The target was a thioesterase superfamily protein from Pseudomonadota.

Target sequence: MILNDLKSVAEDLVQRPGSHAGCMVCGDDSLLGLKFQGGAEGVETRLRASRLWQGYDRILHGGMICSLLDAAMTHCLFRHGVEAMTADLQVRFLKPVPCDTELQLRATLLEQRRNLYRLSAELADDTGILARAEARFIQGVAA

Starting binder sequence: GKKRTAYVIIVPYPSDEDDGKVLEVRILFIYLDDDNEEINDLFLEILEDVLEEVKKEKDPIVSVFKFN

All structures and effects on binding described here were computed, and none was measured by experiment.

## Mutant 1: L23P

L23, in the binder's second strand, made a backbone hydrogen bond with target F93 and packed against it. Upon the L23P swap, the complex was predicted to form more readily, and this mutant became the baseline.

P23 kept both interactions, although binder R26 stopped packing against target D88. The contacts did not explain the gain. Proline restricts backbone rotation and may have held the strand in a shape suited to pairing.

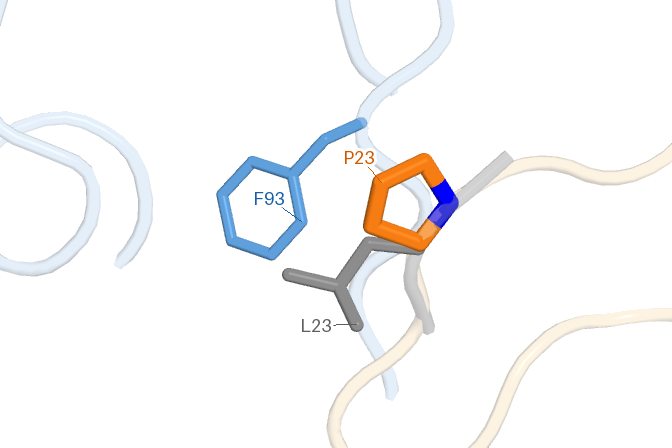
L23P beside target F93, with the old side chain in gray, the new one in orange and target residues in blue. Each close-up shows one of several predicted models, with close polar atoms joined by dashes; some don't hold up in repeat predictions, and the text doesn't count them.

## Mutant 2: V25K+R26E+L42I+D49Y

In the second strand, V25 paired with the backbone of target V91 and touched F93, while R26 formed a salt bridge with target D88. In the first helix, L42 lay against target N115 and I138, and D49 formed a salt bridge with target R136. Introducing these swaps greatly decreased the predicted affinity.

No reliable pose emerged. Removing the salt bridges and placing an acid near target D88 were plausible causes, but no swap was tested alone.

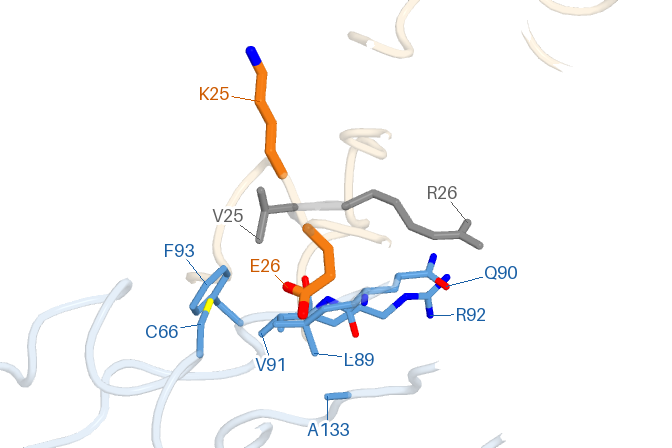
R26E and V25K overlaid on the baseline pose, near target L89 through F93.

## Mutant 3: E17D

Binder E17 sat in a loop without lasting target contact. Set against the baseline, E17D was about equal in predicted binding and was not kept.

D17 was likewise unengaged, so shortening the acid apparently mattered little here.

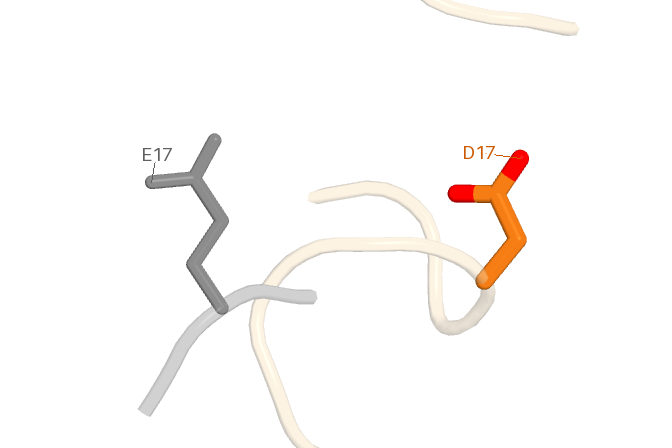
E17D with the old binder overlaid on the new pose and no target residue near enough to draw.

## Mutant 4: Y31T+D34P+F43Y

Y31, in the second strand, rested on target M85, and loop residue D34 had no persistent partner. F43, in the first helix, packed against target A87, I138 and V141. Carrying these swaps, the binder was improved in predicted binding and became the baseline.

T31 touched target V141, P34 made no stable contact, and Y43 kept the partners of F43. Binder P23 and I39 lost packing with target F93 and G140, respectively. Tyrosine preserved an aromatic ring over a nonpolar patch, but the gain could not be assigned to any one swap.

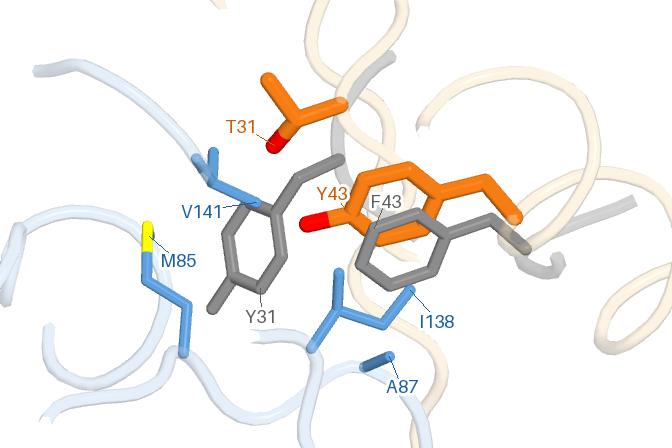
F43Y and Y31T near target M85, A87, I138 and V141, with the old binder overlaid on the new pose.

## Mutant 5: P23L

Binder P23 now engaged target F93 only through a backbone hydrogen bond. In the P23L mutant, the predicted interaction was greatly weakened.

L23 kept that bond and even restored packing on F93. Together with the first mutant, this suggested that proline's value lay in backbone shape rather than side-chain contact.

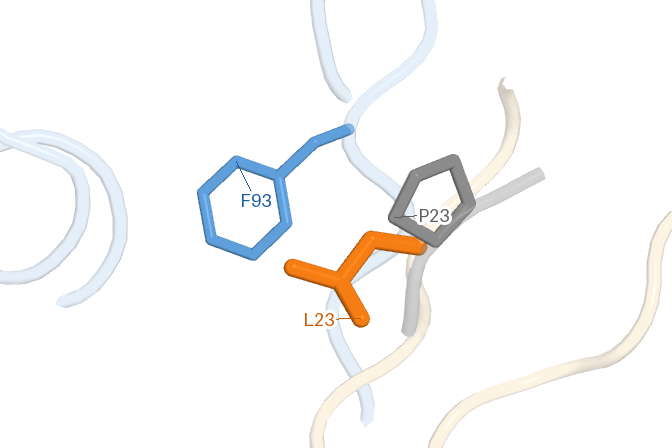
P23L beside target F93.

## Mutant 6: P23L+E24D+S63T

Next to P23 and its bond to target F93, binder E24 hydrogen-bonded to target Q90 and formed a salt bridge with R92. S63, in the third strand, grazed target L3. For predicted binding, the combination was detrimental.

L23 again packed on F93, the shorter D24 kept R92 but lost Q90, and T63 had no regular partner. Binder R4, Y13 and S15 gained hydrogen bonds to the target, while T31 left target V141. Losing the proline probably contributed, as that swap had been harmful alone.

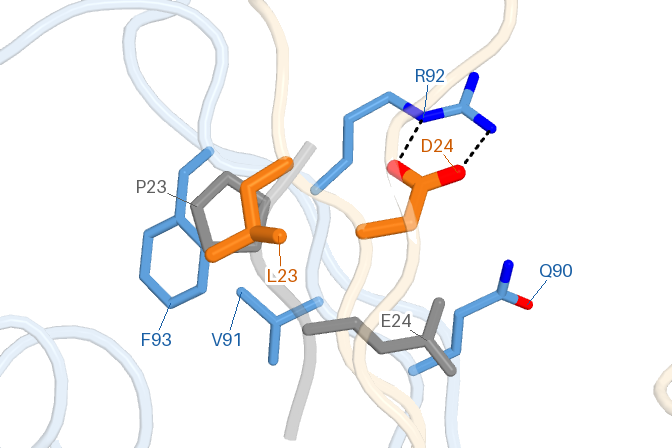
E24D and P23L near target Q90, V91, R92 and F93.

## Mutant 7: V22Y+F29A+E45Y+F65D

In the second strand, V22 touched target R92 and L94, while F29 paired with the backbone of target A87 and packed against A10, L13, V14, T86 and A87. Helical E45 formed a salt bridge with target R113, and third-strand F65 touched target K7. Upon these swaps, the complex was predicted to form far less readily.

A29 retained only the backbone bond. Y22 kept L94, Y45 met target L116, and D65 lost contact. Stripping away the broad nonpolar surface of F29 was a likely cause, though not an isolated one.

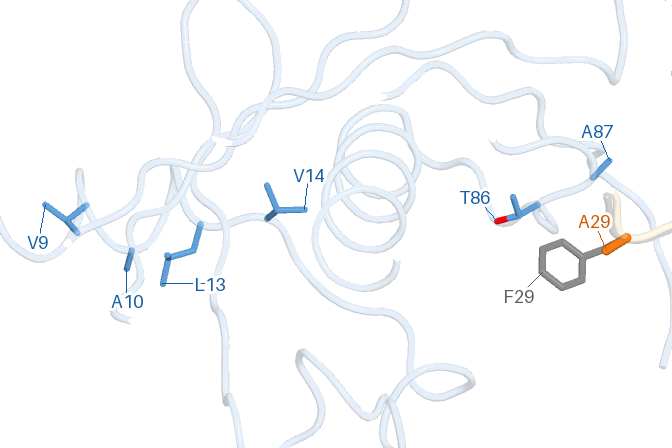
F29A near target A10, L13, V14, T86 and A87.

## Mutant 8: I27A+F29L+I46K

Binder I27 paired with the backbone of target L89, and F29 covered the patch around target A87. I46, in the first helix, packed against target D88, R136 and I138. Introducing these swaps sharply decreased the predicted affinity.

The binder could not be placed with confidence. Smaller strand side chains may have loosened the packing, and K46 may have been repelled by target R136.

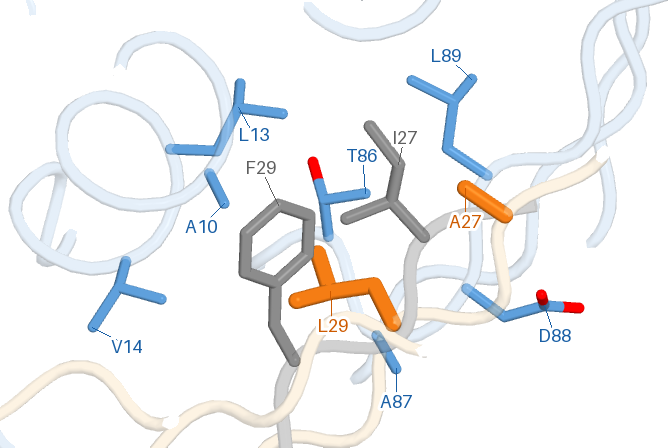
F29L and I27A overlaid on the baseline pose, near target A10, L13, V14 and T86 through L89.

## Mutant 9: P12T+E17D+T31P+E57L

Binder T31 packed against target V141, whereas first-strand P12 and loop residues E17 and E57 had no lasting target contacts. Compared with the baseline, this mutant was superior in predicted binding and replaced it.

D17 now formed a salt bridge with target R92, P31 only brushed V141, and T12 and L57 remained unengaged. Binder P23 and V25 gained packing on target F93 and V91, while V22 lost target R92 and E45 lost target R113. Closer strand packing and the new salt bridge may have helped, but since E17D alone had been neutral, any benefit from it presumably depended on context.

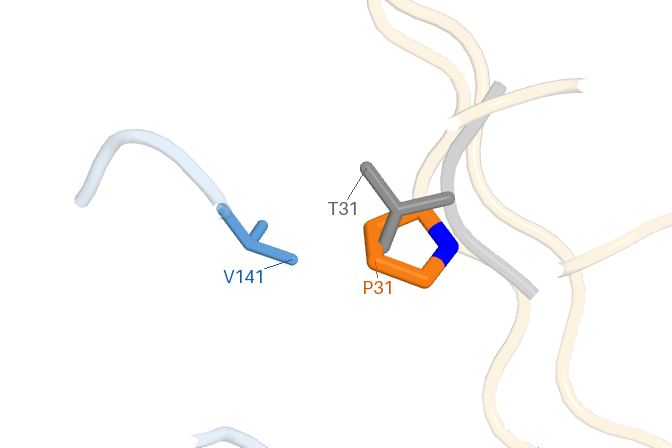
T31P beside target V141.

## Mutant 10: E24I

Binder E24 hydrogen-bonded to target Q90 and packed against Q90 and R92. Carrying E24I, the binder was essentially unchanged in predicted binding, and the baseline stayed.

I24 kept the packing without the hydrogen bond. Binder D19 gained salt bridges with target R92 and R132, while V25 lost packing on target V91. The hydrogen bond thus seemed dispensable, or was offset by the new contacts.

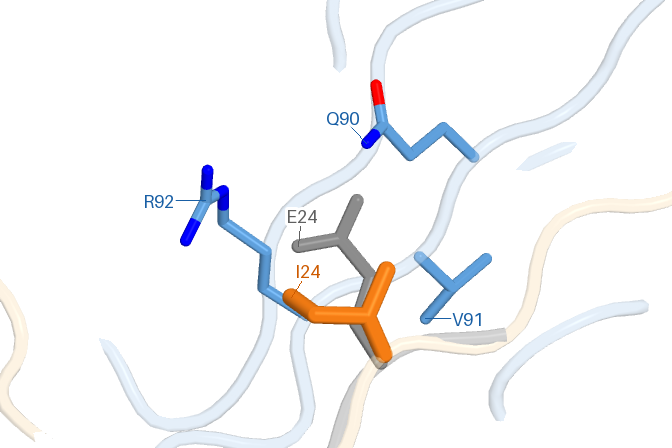
E24I near target Q90, V91 and R92.

## Mutant 11: V22L+I27P+F29E

Along the second strand, V22 touched target L94, I27 paired with target L89, and F29 paired with target A87 while packing on it and T86. In this mutant, the predicted interaction was severely weakened.

There was no dependable pose. Proline lacks an amide hydrogen and could have interrupted pairing in mid-strand, however well it suited position 23. E29 also brought charge to a largely nonpolar site.

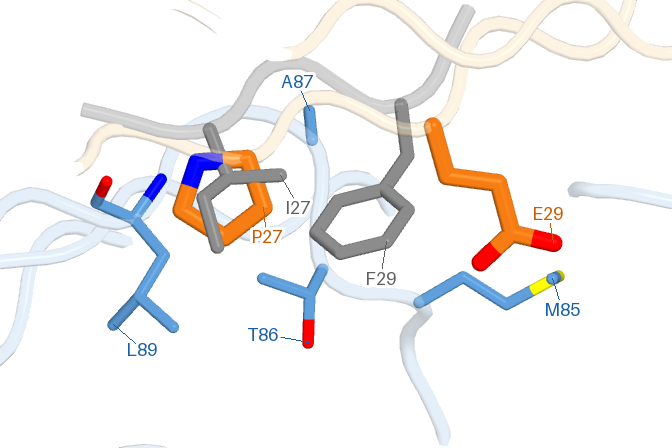
F29E and I27P overlaid on the baseline pose, near target M85, T86, A87 and L89.

## Mutant 12: Y13M+V22K+P23E+F29I

First-strand Y13 grazed target Q90, and V22 touched target L94. P23 and F29 both paired and packed, with target F93 and A87 respectively. For predicted binding, these swaps were detrimental.

M13 had no stable contact, and K22 still touched L94. E23 and I29 kept their backbone bonds but lost their packing, suggesting that pairing alone could not make up for the missing rings.

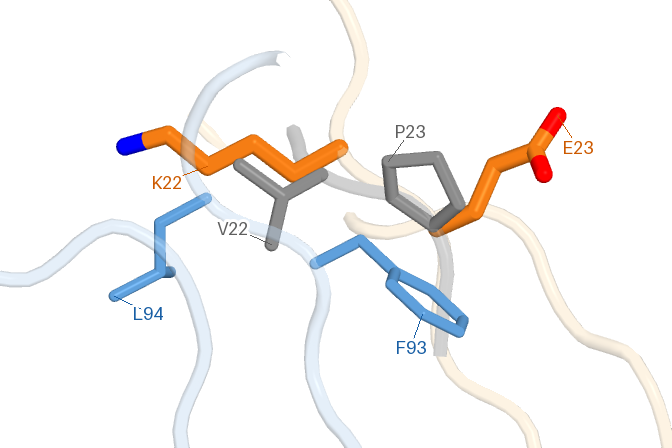
P23E and V22K near target F93 and L94, with the old binder overlaid on the new pose.

## Mutant 13: E24W+R26H+L28N+F29L

In the second strand, E24 engaged target Q90 and R92, R26 formed its salt bridge with target D88, L28 packed on D88, and F29 covered target T86 and A87. Upon these swaps, the complex was predicted to form much less readily.

W24 touched only R92, and H26 hydrogen-bonded to D88 and Q90 without a salt bridge. N28 scarcely reached the target, and L29 lost packing on A87. The new hydrogen bonds probably failed to replace the lost charge pairing and packing.

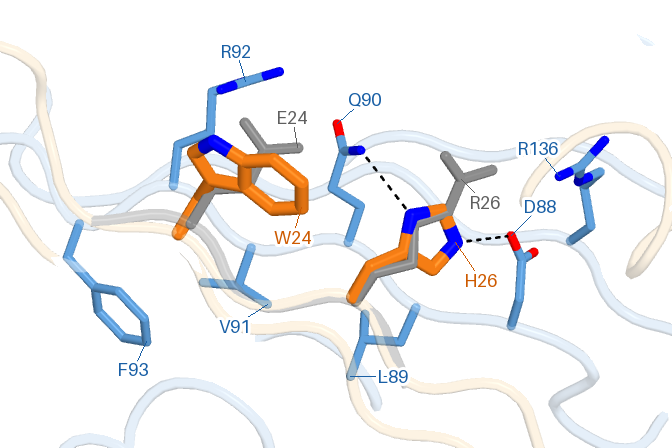
R26H and E24W near target D88 through F93 and R136.

## Mutant 14: Y13T+V22W+L28D

Binder Y13 lightly touched target Q90, while V22 and L28 packed on target L94 and D88, respectively. Introducing these swaps greatly decreased the predicted affinity.

No convincing pose was found. D28 may have been repelled by target D88, or the bulky W22 may have crowded the strand's end.

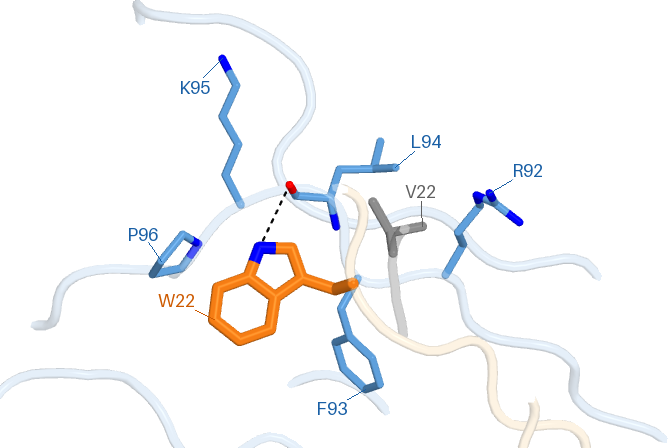
V22W near target R92 through P96.

## Mutant 15: R4I+K21P+L42E+Y43G

Loop residue R4 grazed target A142, and second-strand K21 had no lasting partner. In the first helix, L42 touched target I138, and Y43 covered target A87, I138 and V141. Against the baseline, this mutant was inferior in predicted binding.

The pose shifted, and binder F29 moved from target T86 and A87 to M85. I4 brushed M85, P21 stayed unengaged, and E42 kept I138, which G43 hardly reached. Glycine probably left a gap in place of the ring and may have destabilized the helix.

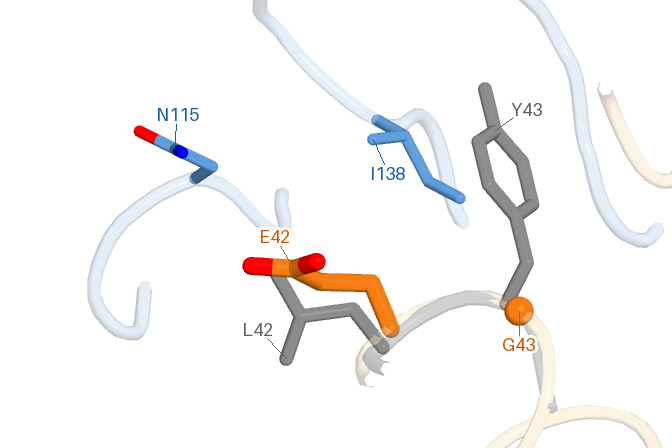
L42E and Y43G near target N115 and I138, with the old binder overlaid on the new pose.

## Mutant 16: R26A+Y43F+I46S

Binder R26 formed the salt bridge with target D88. From the helix, Y43 packed on target A87, I138 and V141, and I46 on target D88, R136 and I138. Carrying these swaps, the binder was severely impaired in predicted binding.

The binder changed position. A26 made only glancing contacts, F43 exchanged V141 for target M85, and S46 hydrogen-bonded to D88 and R136 in place of packing. Binder E24 and L28 lost target Q90 and D88. Shrinking positions 26 and 46 seemed the likelier cause, since earlier baselines had accommodated F43.

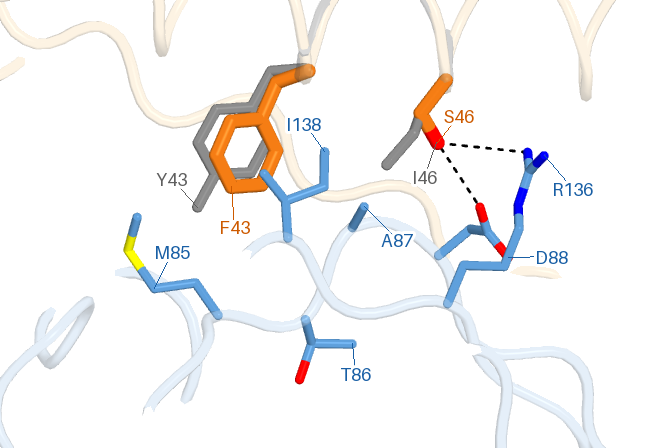
I46S and Y43F near target M85 through D88, R136 and I138, with the old binder overlaid on the new pose.

## Mutant 17: R4I+V8I+P34D+D59N

Binder R4 brushed target A142, while first-strand V8 and loop residues P34 and D59 had no persistent target contacts. In this mutant, the predicted interaction was preserved at about the same level, and the baseline stayed.

None of the new residues engaged the target, although binder I27 and I39 gained packing on target L89 and G140. These positions probably lay too far from the interface to matter much.

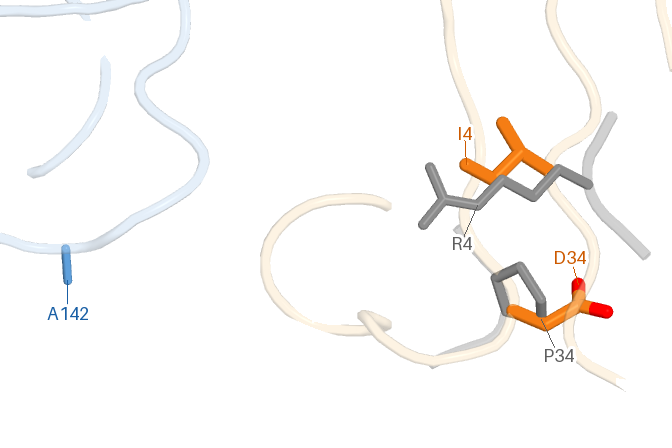
R4I and P34D, with target A142.

## What the predictions favored

The best design was mutant 9, which differed from the start by P12T+E17D+L23P+Y31P+D34P+F43Y+E57L. It had a confidently modelled interface and far better predicted binding than the starting binder.

Final binder sequence: GKKRTAYVIIVTYPSDDDDGKVPEVRILFIPLDPDNEEINDLYLEILEDVLEEVKKLKDPIVSVFKFN

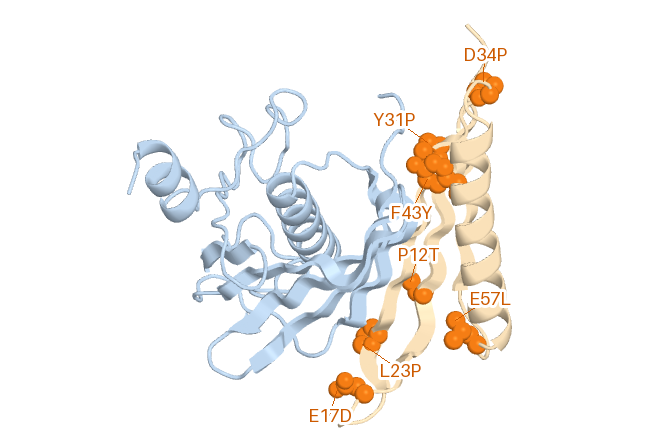
The final complex, with the target in pale blue, the binder in pale orange and side chains that differ from the start as orange spheres.

The predictions favored a binder strand that paired through positions 23, 25, 27 and 29 with target F93, V91, L89 and A87. Proline at 23 had the clearest support, having been tested alone in both directions. Evidence for most other positions came from combined swaps. It favored nonpolar residues at 25, 27 and 28 and phenylalanine at 29, whose replacements all appeared in poorer mutants. Position 24 accepted either glutamate or isoleucine.

Beside the strand, the best models placed nonpolar helix residues 39, 42 and 46 and an aromatic ring at 43 against target I138. They also matched charges, with binder R26 facing target D88, binder D49 facing target R136, and binder D17 reaching target R92. The predictions argued against proline in mid-strand, acids near target D88, and small or charged replacements at binder positions 29, 43 and 46.